# Fitting a helical minibinder to a DUF3102 protein

A tyrosine stands out from a helix of our target, a DUF3102 domain-containing protein from Caudoviricetes, offering an aromatic ring on a largely polar surface. Nearby lie two threonines, a proline-serine loop and many charged side chains.

Target sequence: MNEIATNDFDYSLLDAKTKEFLEERANIIYGIQSKSAYEIGKQLAKAQKELSTRGYGCFEEWYRSLGFKTTKAYEYINHFKFVSSQNEETKINFFESLPKTLQAQVSKPSANPEVNQAVFDGDITTHKEYKEIIALEKKSD

The starting binder, 84 residues long: HLSKKEKKELKKEKLEILKKAQKKLAESVQKLNNAMEKFKKKYKDDPNSKSFKEEQEKLDEKWDSLEEKDDTIEELIKKVLKEQ

Backbone model:
Amino acid sequence: MNEIATNDFDYSLLDAKTKEFLEERANIIYGIQSKSAYEIGKQLAKAQKELSTRGYGCFEEWYRSLGFKTTKAYEYINHFKFVSSQNEETKINFFESLPKTLQAQVSKPSANPEVNQAVFDGDITTHKEYKEIIALEKKSD
Amino acid sequence: HLSKKEKKELKKEKLEILKKAQKKLAESVQKLNNAMEKFKKKYKDDPNSKSFKEEQEKLDEKWDSLEEKDDTIEELIKKVLKEQ
Repeated sequence: MNEIATNDFDYSLLDAKTKEFLEERANIIYGIQSKSAYEIGKQLAKAQKELSTRGYGCFEEWYRSLGFKTTKAYEYINHFKFVSSQNEETKINFFESLPKTLQAQVSKPSANPEVNQAVFDGDITTHKEYKEIIALEKKSD
Repeated sequence: HLSKKEKKELKKEKLEILKKAQKKLAESVQKLNNAMEKFKKKYKDDPNSKSFKEEQEKLDEKWDSLEEKDDTIEELIKKVLKEQ
């Protein structure tokens, strides 16, 4: 089941004060989700290292017993590694306020750092916009 | 005409096939994630060259394909678990 695209909510129907209030609630929620994802990714990374010598499939059987499908397990690991590689608190805080699906794109090891910079500059705010920019970069060749 | 025992054995066989597919998928995802890490190191100083964009496209297409497979296998396992 595909996750419904988040955050194309039309705030233009609301007054500025209500919009600001709701945006703060969303940022706090994204921060909680991101902190949780970081800690989950940390534990998954520790388990992966511990089980690396136990033969093929042991790590997979373990995280599946906890309810993780494979691509989600690696998304969490990548999230943890991305945040761990950042040195600027303001950049980490901004990343943690992004929608979950956008966090997943930015934290991929293969992510284009210049496209990621557009996210950090506020020019890309949704997963849909991110995918559209990647598609345009592909066609420019 | 399948007995209750035979239906239970068929369900078990279907789950074994799907779990085997999950293990093969897990190997593919691990290899892809390792390839993405190597890609990152290879291009850290040249992130917008033609070869960067071509390799990134292949990696992203492969990831999306594996994610669809992961979802599909998960749904099939859930369906088989509901079977009587």

The binder meets this surface with two helices and their connecting loop. Each candidate carries substitutions chosen by a script and is compared with the parent, the best design so far. All structures and outcomes here are computed predictions, untested by experiment.

## 1. Position 56

The candidate changes Q to I at position 56, in the second helix, where glutamine hydrogen bonds to the backbone of target S110. This variant is predicted to bind about as tightly as the parent, which stays.

Isoleucine only grazes S110. The hydrogen bond may be dispensable, or offset by gains elsewhere, such as a salt bridge from binder D64 to target K108.

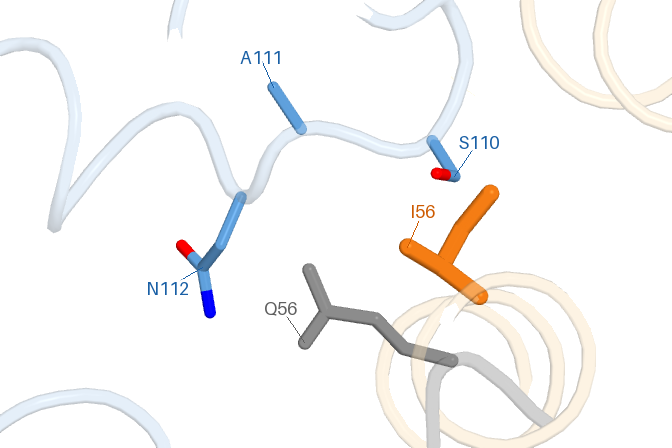
Q to I at position 56, with the old side chain gray, the new one orange and target S110, A111 and N112 blue. The close-ups each come from a single predicted structure, whose polar contacts are dashed; the description keeps to bonds found in a majority of the models.

## 2. Positions 22, 29, 36 and 67

The substitutions are Q to L at position 22, V to L at 29, M to F at 36 and E to R at 67. On the target, the old residues touch R64, the T70/Y74 pair, the K108–S110 loop and T71, respectively. Predicted binding deteriorates sharply, and the parent stays.

Binder R67 turns a like-charge encounter with target E75 into a salt bridge, but F36 loses target K108, and binder N33 loses its hydrogen bond to target N78. Larger side chains may displace the first helix.

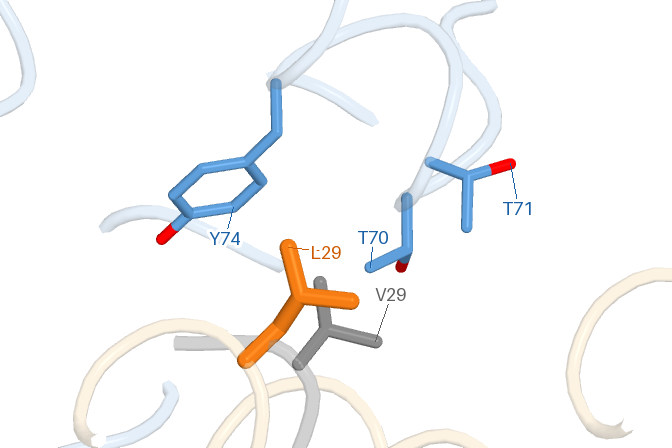
V to L at position 29, beside target T70, T71 and Y74.

## 3. Position 30

Next comes Q to V at position 30, where the first helix rests against target Y74. Swapping in valine is expected to leave an equally good binder, so the parent is retained.

Valine also leans on the ring, suggesting that this packing does not require glutamine.

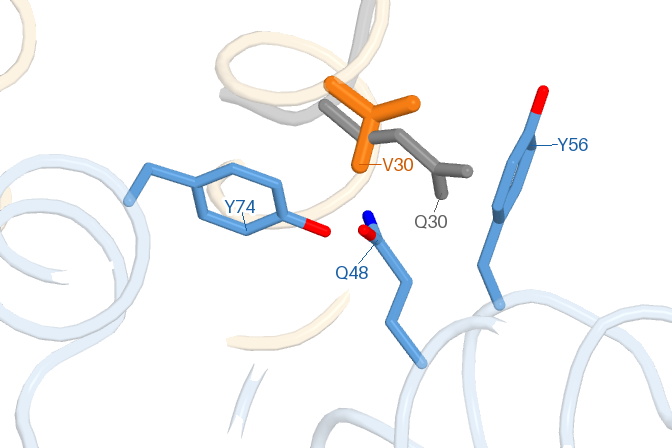
Q to V at position 30, with target Q48, Y56 and Y74.

## 4. Positions 26, 29, 53 and 70

This candidate combines A to K at position 26, V to D at 29, K to M at 53 and D to Q at 70. The alanine touches target E60, the valine target T70 and Y74, and the lysine pairs with target E137 and D141. The aspartate hydrogen bonds to the backbone of target T70 and T71 and to the T71 side chain. The variant is predicted to bind far less tightly and is dropped.

No reliable bound arrangement emerges, so contacts cannot explain the loss. Placing a charge against the tyrosine and disturbing the aspartate's bonds are both plausible costs.

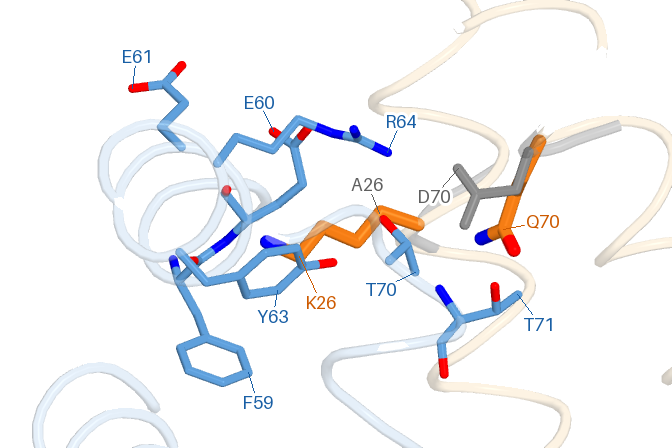
D to Q at position 70 and A to K at 26, overlaid on the parent's pose near target E60, R64, T70 and T71.

## 5. Position 30

Here Q to H at position 30 replaces the glutamine lying against target Y74. For this variant, modelled binding improves, and it becomes the parent.

Histidine keeps the packing and adds hydrogen bonds to target Q48 and Y74. Since valine offers packing alone and only ties, these polar contacts probably supply the gain.

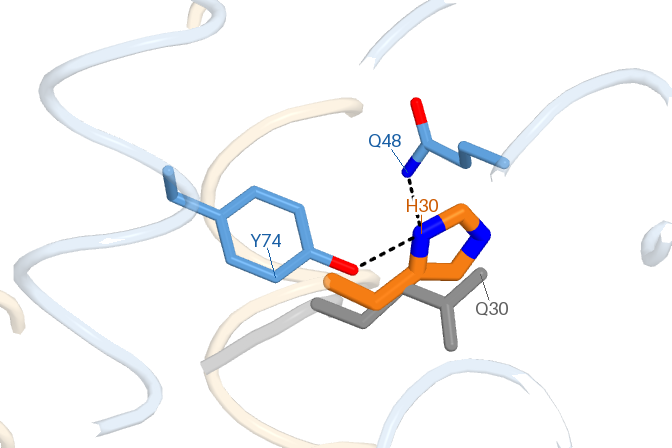
Q to H at position 30, with target Q48 and Y74.

## 6. Positions 22, 37, 39 and 70

The changes are Q to E at position 22, E to L at 37, F to Y at 39 and D to L at 70. The first three originally touch target R64, P109 and S110, while the aspartate holds the threonines and, in this parent, pairs with target R64. Swapping these in is predicted to leave a much weaker binder, so none is kept.

The binder cannot be placed with confidence. Leucine's side chain can form neither hydrogen bonds nor salt bridges, making it a suspect.

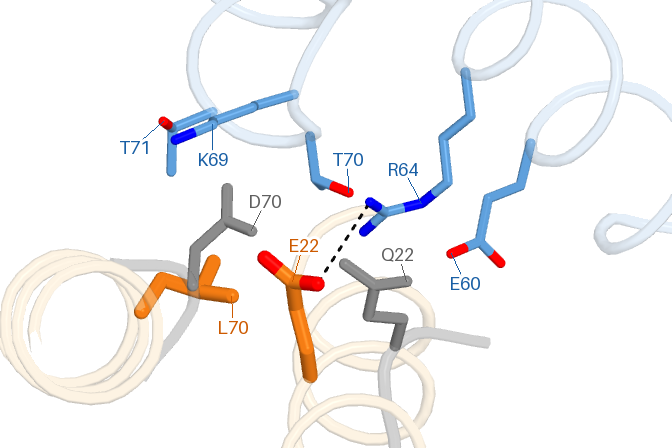
D to L at position 70 and Q to E at 22, near target R64, K69, T70 and T71.

## 7. Position 40

K to E at position 40 reverses the charge of a residue resting on target P109. The variant is expected to bind about as tightly as the parent and is not adopted.

Glutamate still touches P109, and binder E37 gains a salt bridge to target K81. The proline contact likely depends on the side chain's carbon stem more than its charge.

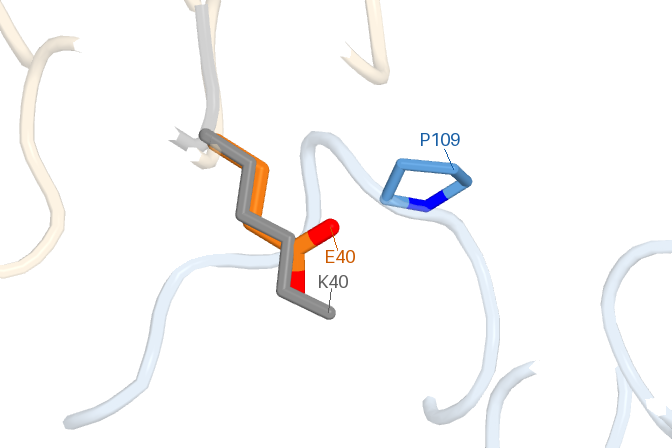
K to E at position 40, beside target P109.

## 8. Positions 33, 60, 70 and 71

This candidate has N to D at position 33, D to P at 60, D to F at 70 and D to L at 71. The asparagine contacts target Y74 and N78. The aspartates pair with target K108, R64 and K69, respectively, and the first two also make hydrogen bonds. Predicted binding deteriorates greatly, and the parent stays.

The complex is too uncertain to interpret. Losing three salt bridges could be responsible, as could putting proline inside a helix.

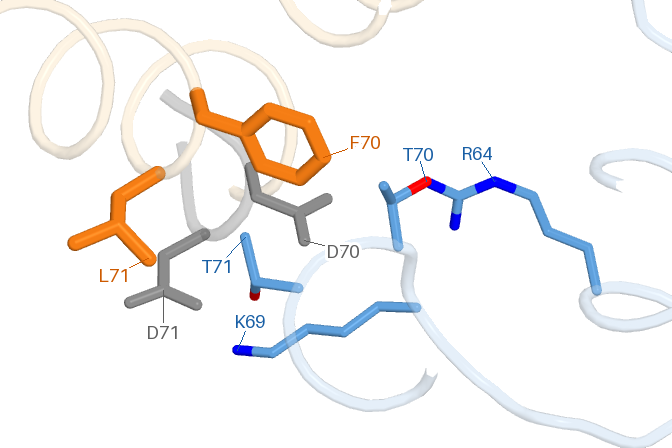
D to F at position 70 and D to L at 71, overlaid on the parent's pose near target R64, K69, T70 and T71.

## 9. Positions 36, 53, 64 and 67

Here we have M to L at position 36, K to Q at 53, D to E at 64 and E to K at 67. On the target, the methionine spans K108–S110, the lysine brushes D141, the aspartate pairs with K131 and the glutamate touches T71. The swaps are expected to weaken binding and are discarded.

Leucine reaches only P109, the K131 bridge disappears, and glutamine finds no lasting partner. These losses apparently outweigh a new salt bridge from binder K67 to target E75.

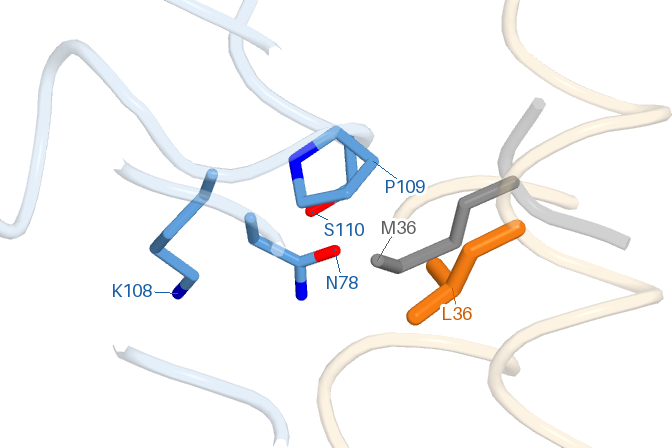
M to L at position 36, with target N78, K108, P109 and S110.

## 10. Position 56

Q to A at position 56 trims the glutamine bonded to the backbone of target S110. This variant is predicted to bind about as tightly as the parent, which remains.

Alanine scarcely reaches S110, while binder D60 trades that serine for target Q105 and K131. As with isoleucine, the glutamine's bond appears replaceable.

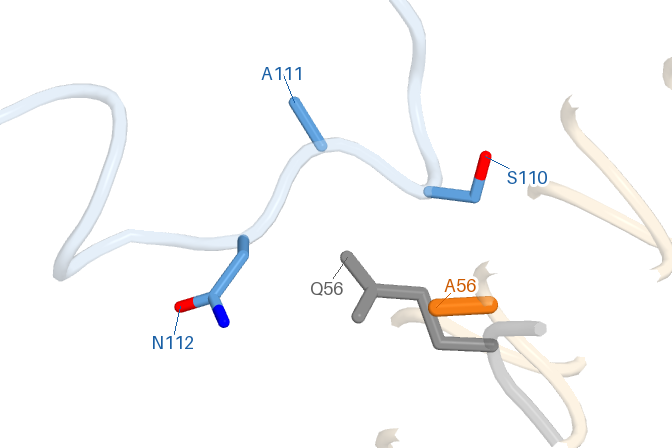
Q to A at position 56, beside target S110, A111 and N112.

## 11. Positions 26, 30, 61 and 70

The substitutions are A to I at position 26, H to K at 30, E to K at 61 and D to S at 70. Their old target partners are, in order, E60, the Q48/Y74 pair, K138, and R64 with K69–T71. Modelled binding deteriorates steeply, so the parent stays.

No dependable docking is found. The changes remove the helpful histidine, reverse a paired charge and shorten the aspartate, and any could contribute.

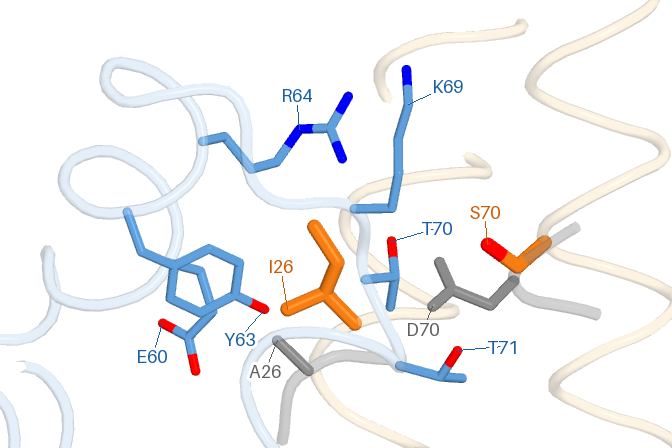
D to S at position 70 and A to I at 26, near target E60, R64, T70 and T71.

## 12. Positions 24, 27, 37 and 70

This candidate makes K to E at position 24, E to D at both 27 and 37, and D to F at 70. The lysine has no regular partner, the glutamates touch target Y56 and P109, and the aspartate bonds to target R64, T70 and T71. Swapping them is predicted to give a far weaker binder, which is set aside.

Its placement is again unresolved. The shortened acids keep their charge, so suspicion falls mainly on the bulky, nonpolar phenylalanine.

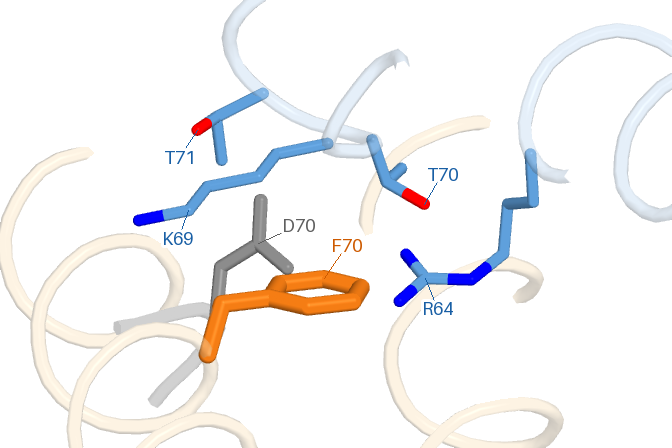
D to F at position 70, among target R64, K69, T70 and T71.

## 13. Position 39

F to H at position 39 alters a first-helix ring that lies against target S110. The variant is predicted to bind less tightly, and phenylalanine stays.

Histidine makes no persistent target contact. Its smaller, more polar ring probably covers this loop less well.

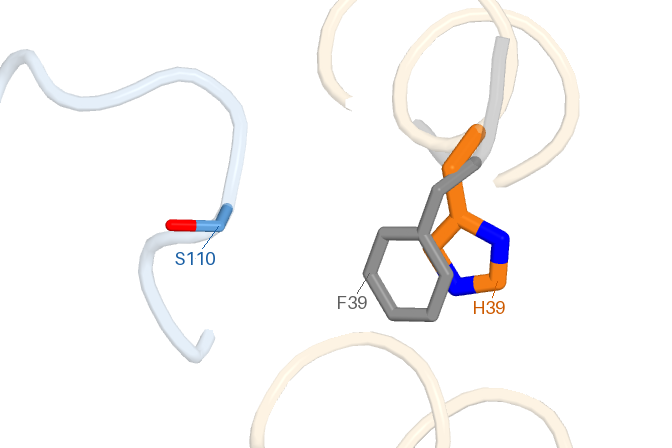
F to H at position 39, beside target S110.

## 14. Positions 22, 39, 48 and 60

The changes are Q to N at position 22, F to L at 39, N to F at 48 in the connecting loop, and D to Y at 60. The originals contact target R64, S110, E114 and the K108/S110 pair, respectively. Computed binding deteriorates, and the parent is kept.

Asparagine gains a hydrogen bond to R64, phenylalanine meets target P113 and E114, and tyrosine reaches target K108, N112 and I134. However, the K108 salt bridge and E114 hydrogen bond vanish, and leucine hardly reaches S110, which together may cost more.

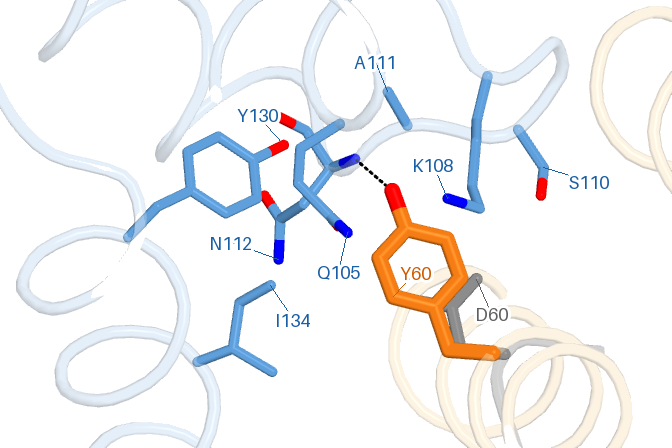
D to Y at position 60, with target K108, S110, N112 and I134.

## 15. Positions 19, 37, 64 and 70

Next are K to E at position 19, E to Q at 37, D to N at 64 and D to S at 70. The lysine has no stable contact, the glutamate touches target P109, and the aspartates pair with target K131 and R64. These swaps are expected to leave a much weaker binder and are rejected.

Serine merely brushes target K69, losing the threonine bonds and R64 bridge, while asparagine loses K131. A new hydrogen bond from binder Q37 to target N78 seems too little compensation.

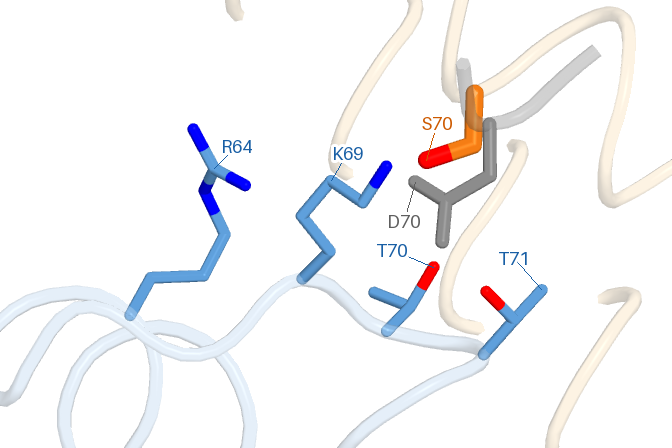
D to S at position 70, with target R64, K69, T70 and T71.

## 16. Position 43

Y to H at position 43 changes a first-helix residue with no consistent target contact. The variant is predicted to bind about as tightly, leaving the parent in place.

Histidine finds no partner either, which probably explains the tie.

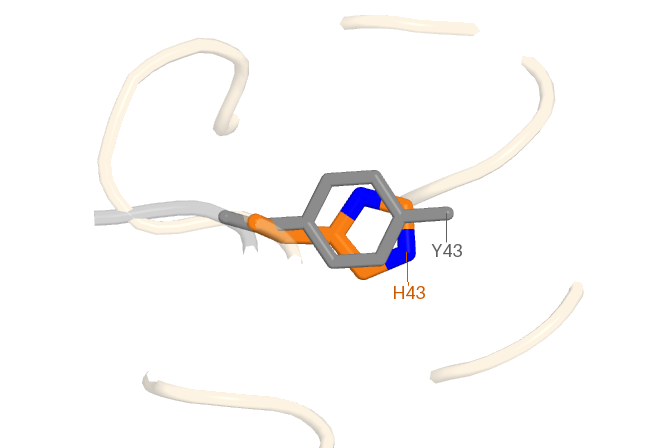
Y to H at position 43, with no target residue near enough to draw.

## 17. Positions 40, 57, 74 and 82

This candidate carries K to E at position 40, E to I at 57, E to D at 74 and K to A at 82. In order, the old residues touch target P109, pair with target K138, graze target K69 and lack a steady partner. Predicted binding improves, and all four enter the parent.

Binder I57 lies against K138 without the salt bridge, D74 settles against K69, E40 keeps P109 and A82 stays unengaged. The position 40 change ties on its own, so the others or their combination probably matter, but the contacts do not settle how.

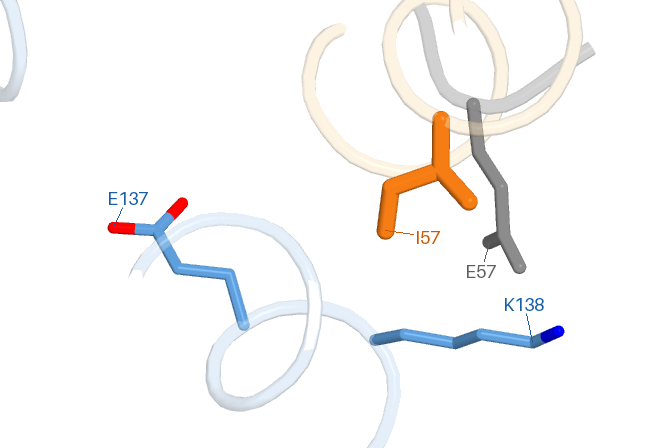
E to I at position 57, beside target E137 and K138.

## 18. Positions 19, 48, 56 and 71

The substitutions are K to R at position 19, N to H at 48, Q to A at 56 and D to N at 71. The lysine lacks a steady contact, the asparagine bonds to target E114, the glutamine now skims target S110, N112 and I134, and the aspartate pairs with target K69. Swapping these in is predicted to make a stronger binder, and all are kept.

Arginine forms a salt bridge with target E60, despite the nearby positive charge of target R64. Histidine bonds to and lies against E114, asparagine hydrogen bonds to K69, and alanine grazes S110. Binder Y43 and K53 also gain target N112 and E114, respectively. The benefit may be shared among these contacts.

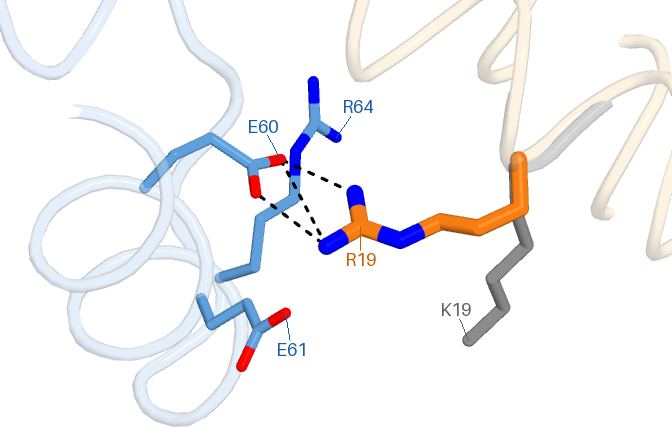
K to R at position 19, with target E60, E61 and R64.

## What the predictions favor

Candidate 18 is the best design overall, predicted to bind far better than the start. It accumulates the substitutions of candidates 5, 17 and 18.

Final sequence: HLSKKEKKELKKEKLEILRKAQKKLAESVHKLNNAMEKFEKKYKDDPHSKSFKEEAIKLDEKWDSLEEKDNTIDELIKKVLAEQ

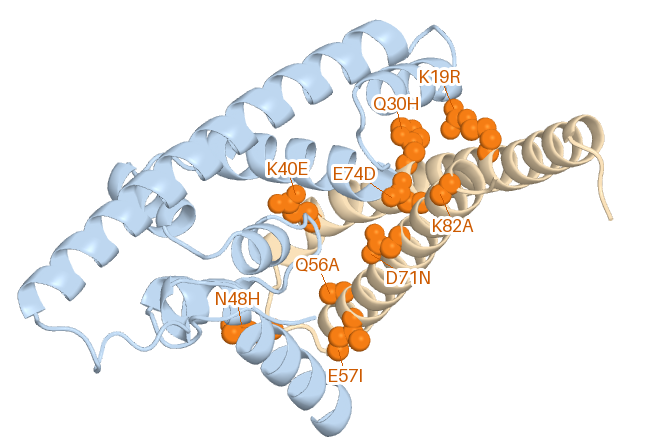
The final complex, with the target pale blue, the binder pale orange and side chains changed from the start as orange spheres.

The predictions favor aspartate at binder position 70, where one short acid bonds to target T70 and T71 and pairs with R64. Every candidate replacing it fares far worse, although none changes it alone. Histidine at 30, packing and hydrogen bonding against target Y74, is the only substitution shown to help by itself.

Against the target's K108–S110 loop, they favor phenylalanine at 39 and, less certainly, methionine at 36. The best design also retains V29, N33 and W63 around target Y74, and aspartates at 60 and 64 facing target lysines. Positions 40 and 56 tolerate the alternatives tried, while binder R19, H48, I57, N71 and D74 are supported only in groups.

Avoid histidine at 39, and be wary of removing the acids at 60, 64 and 70, crowding 29 and 36, or putting proline in a helix. A positive residue at 67 pairs with target E75 but rescues neither candidate carrying it, so a new salt bridge looks worthwhile only when the surrounding contacts survive.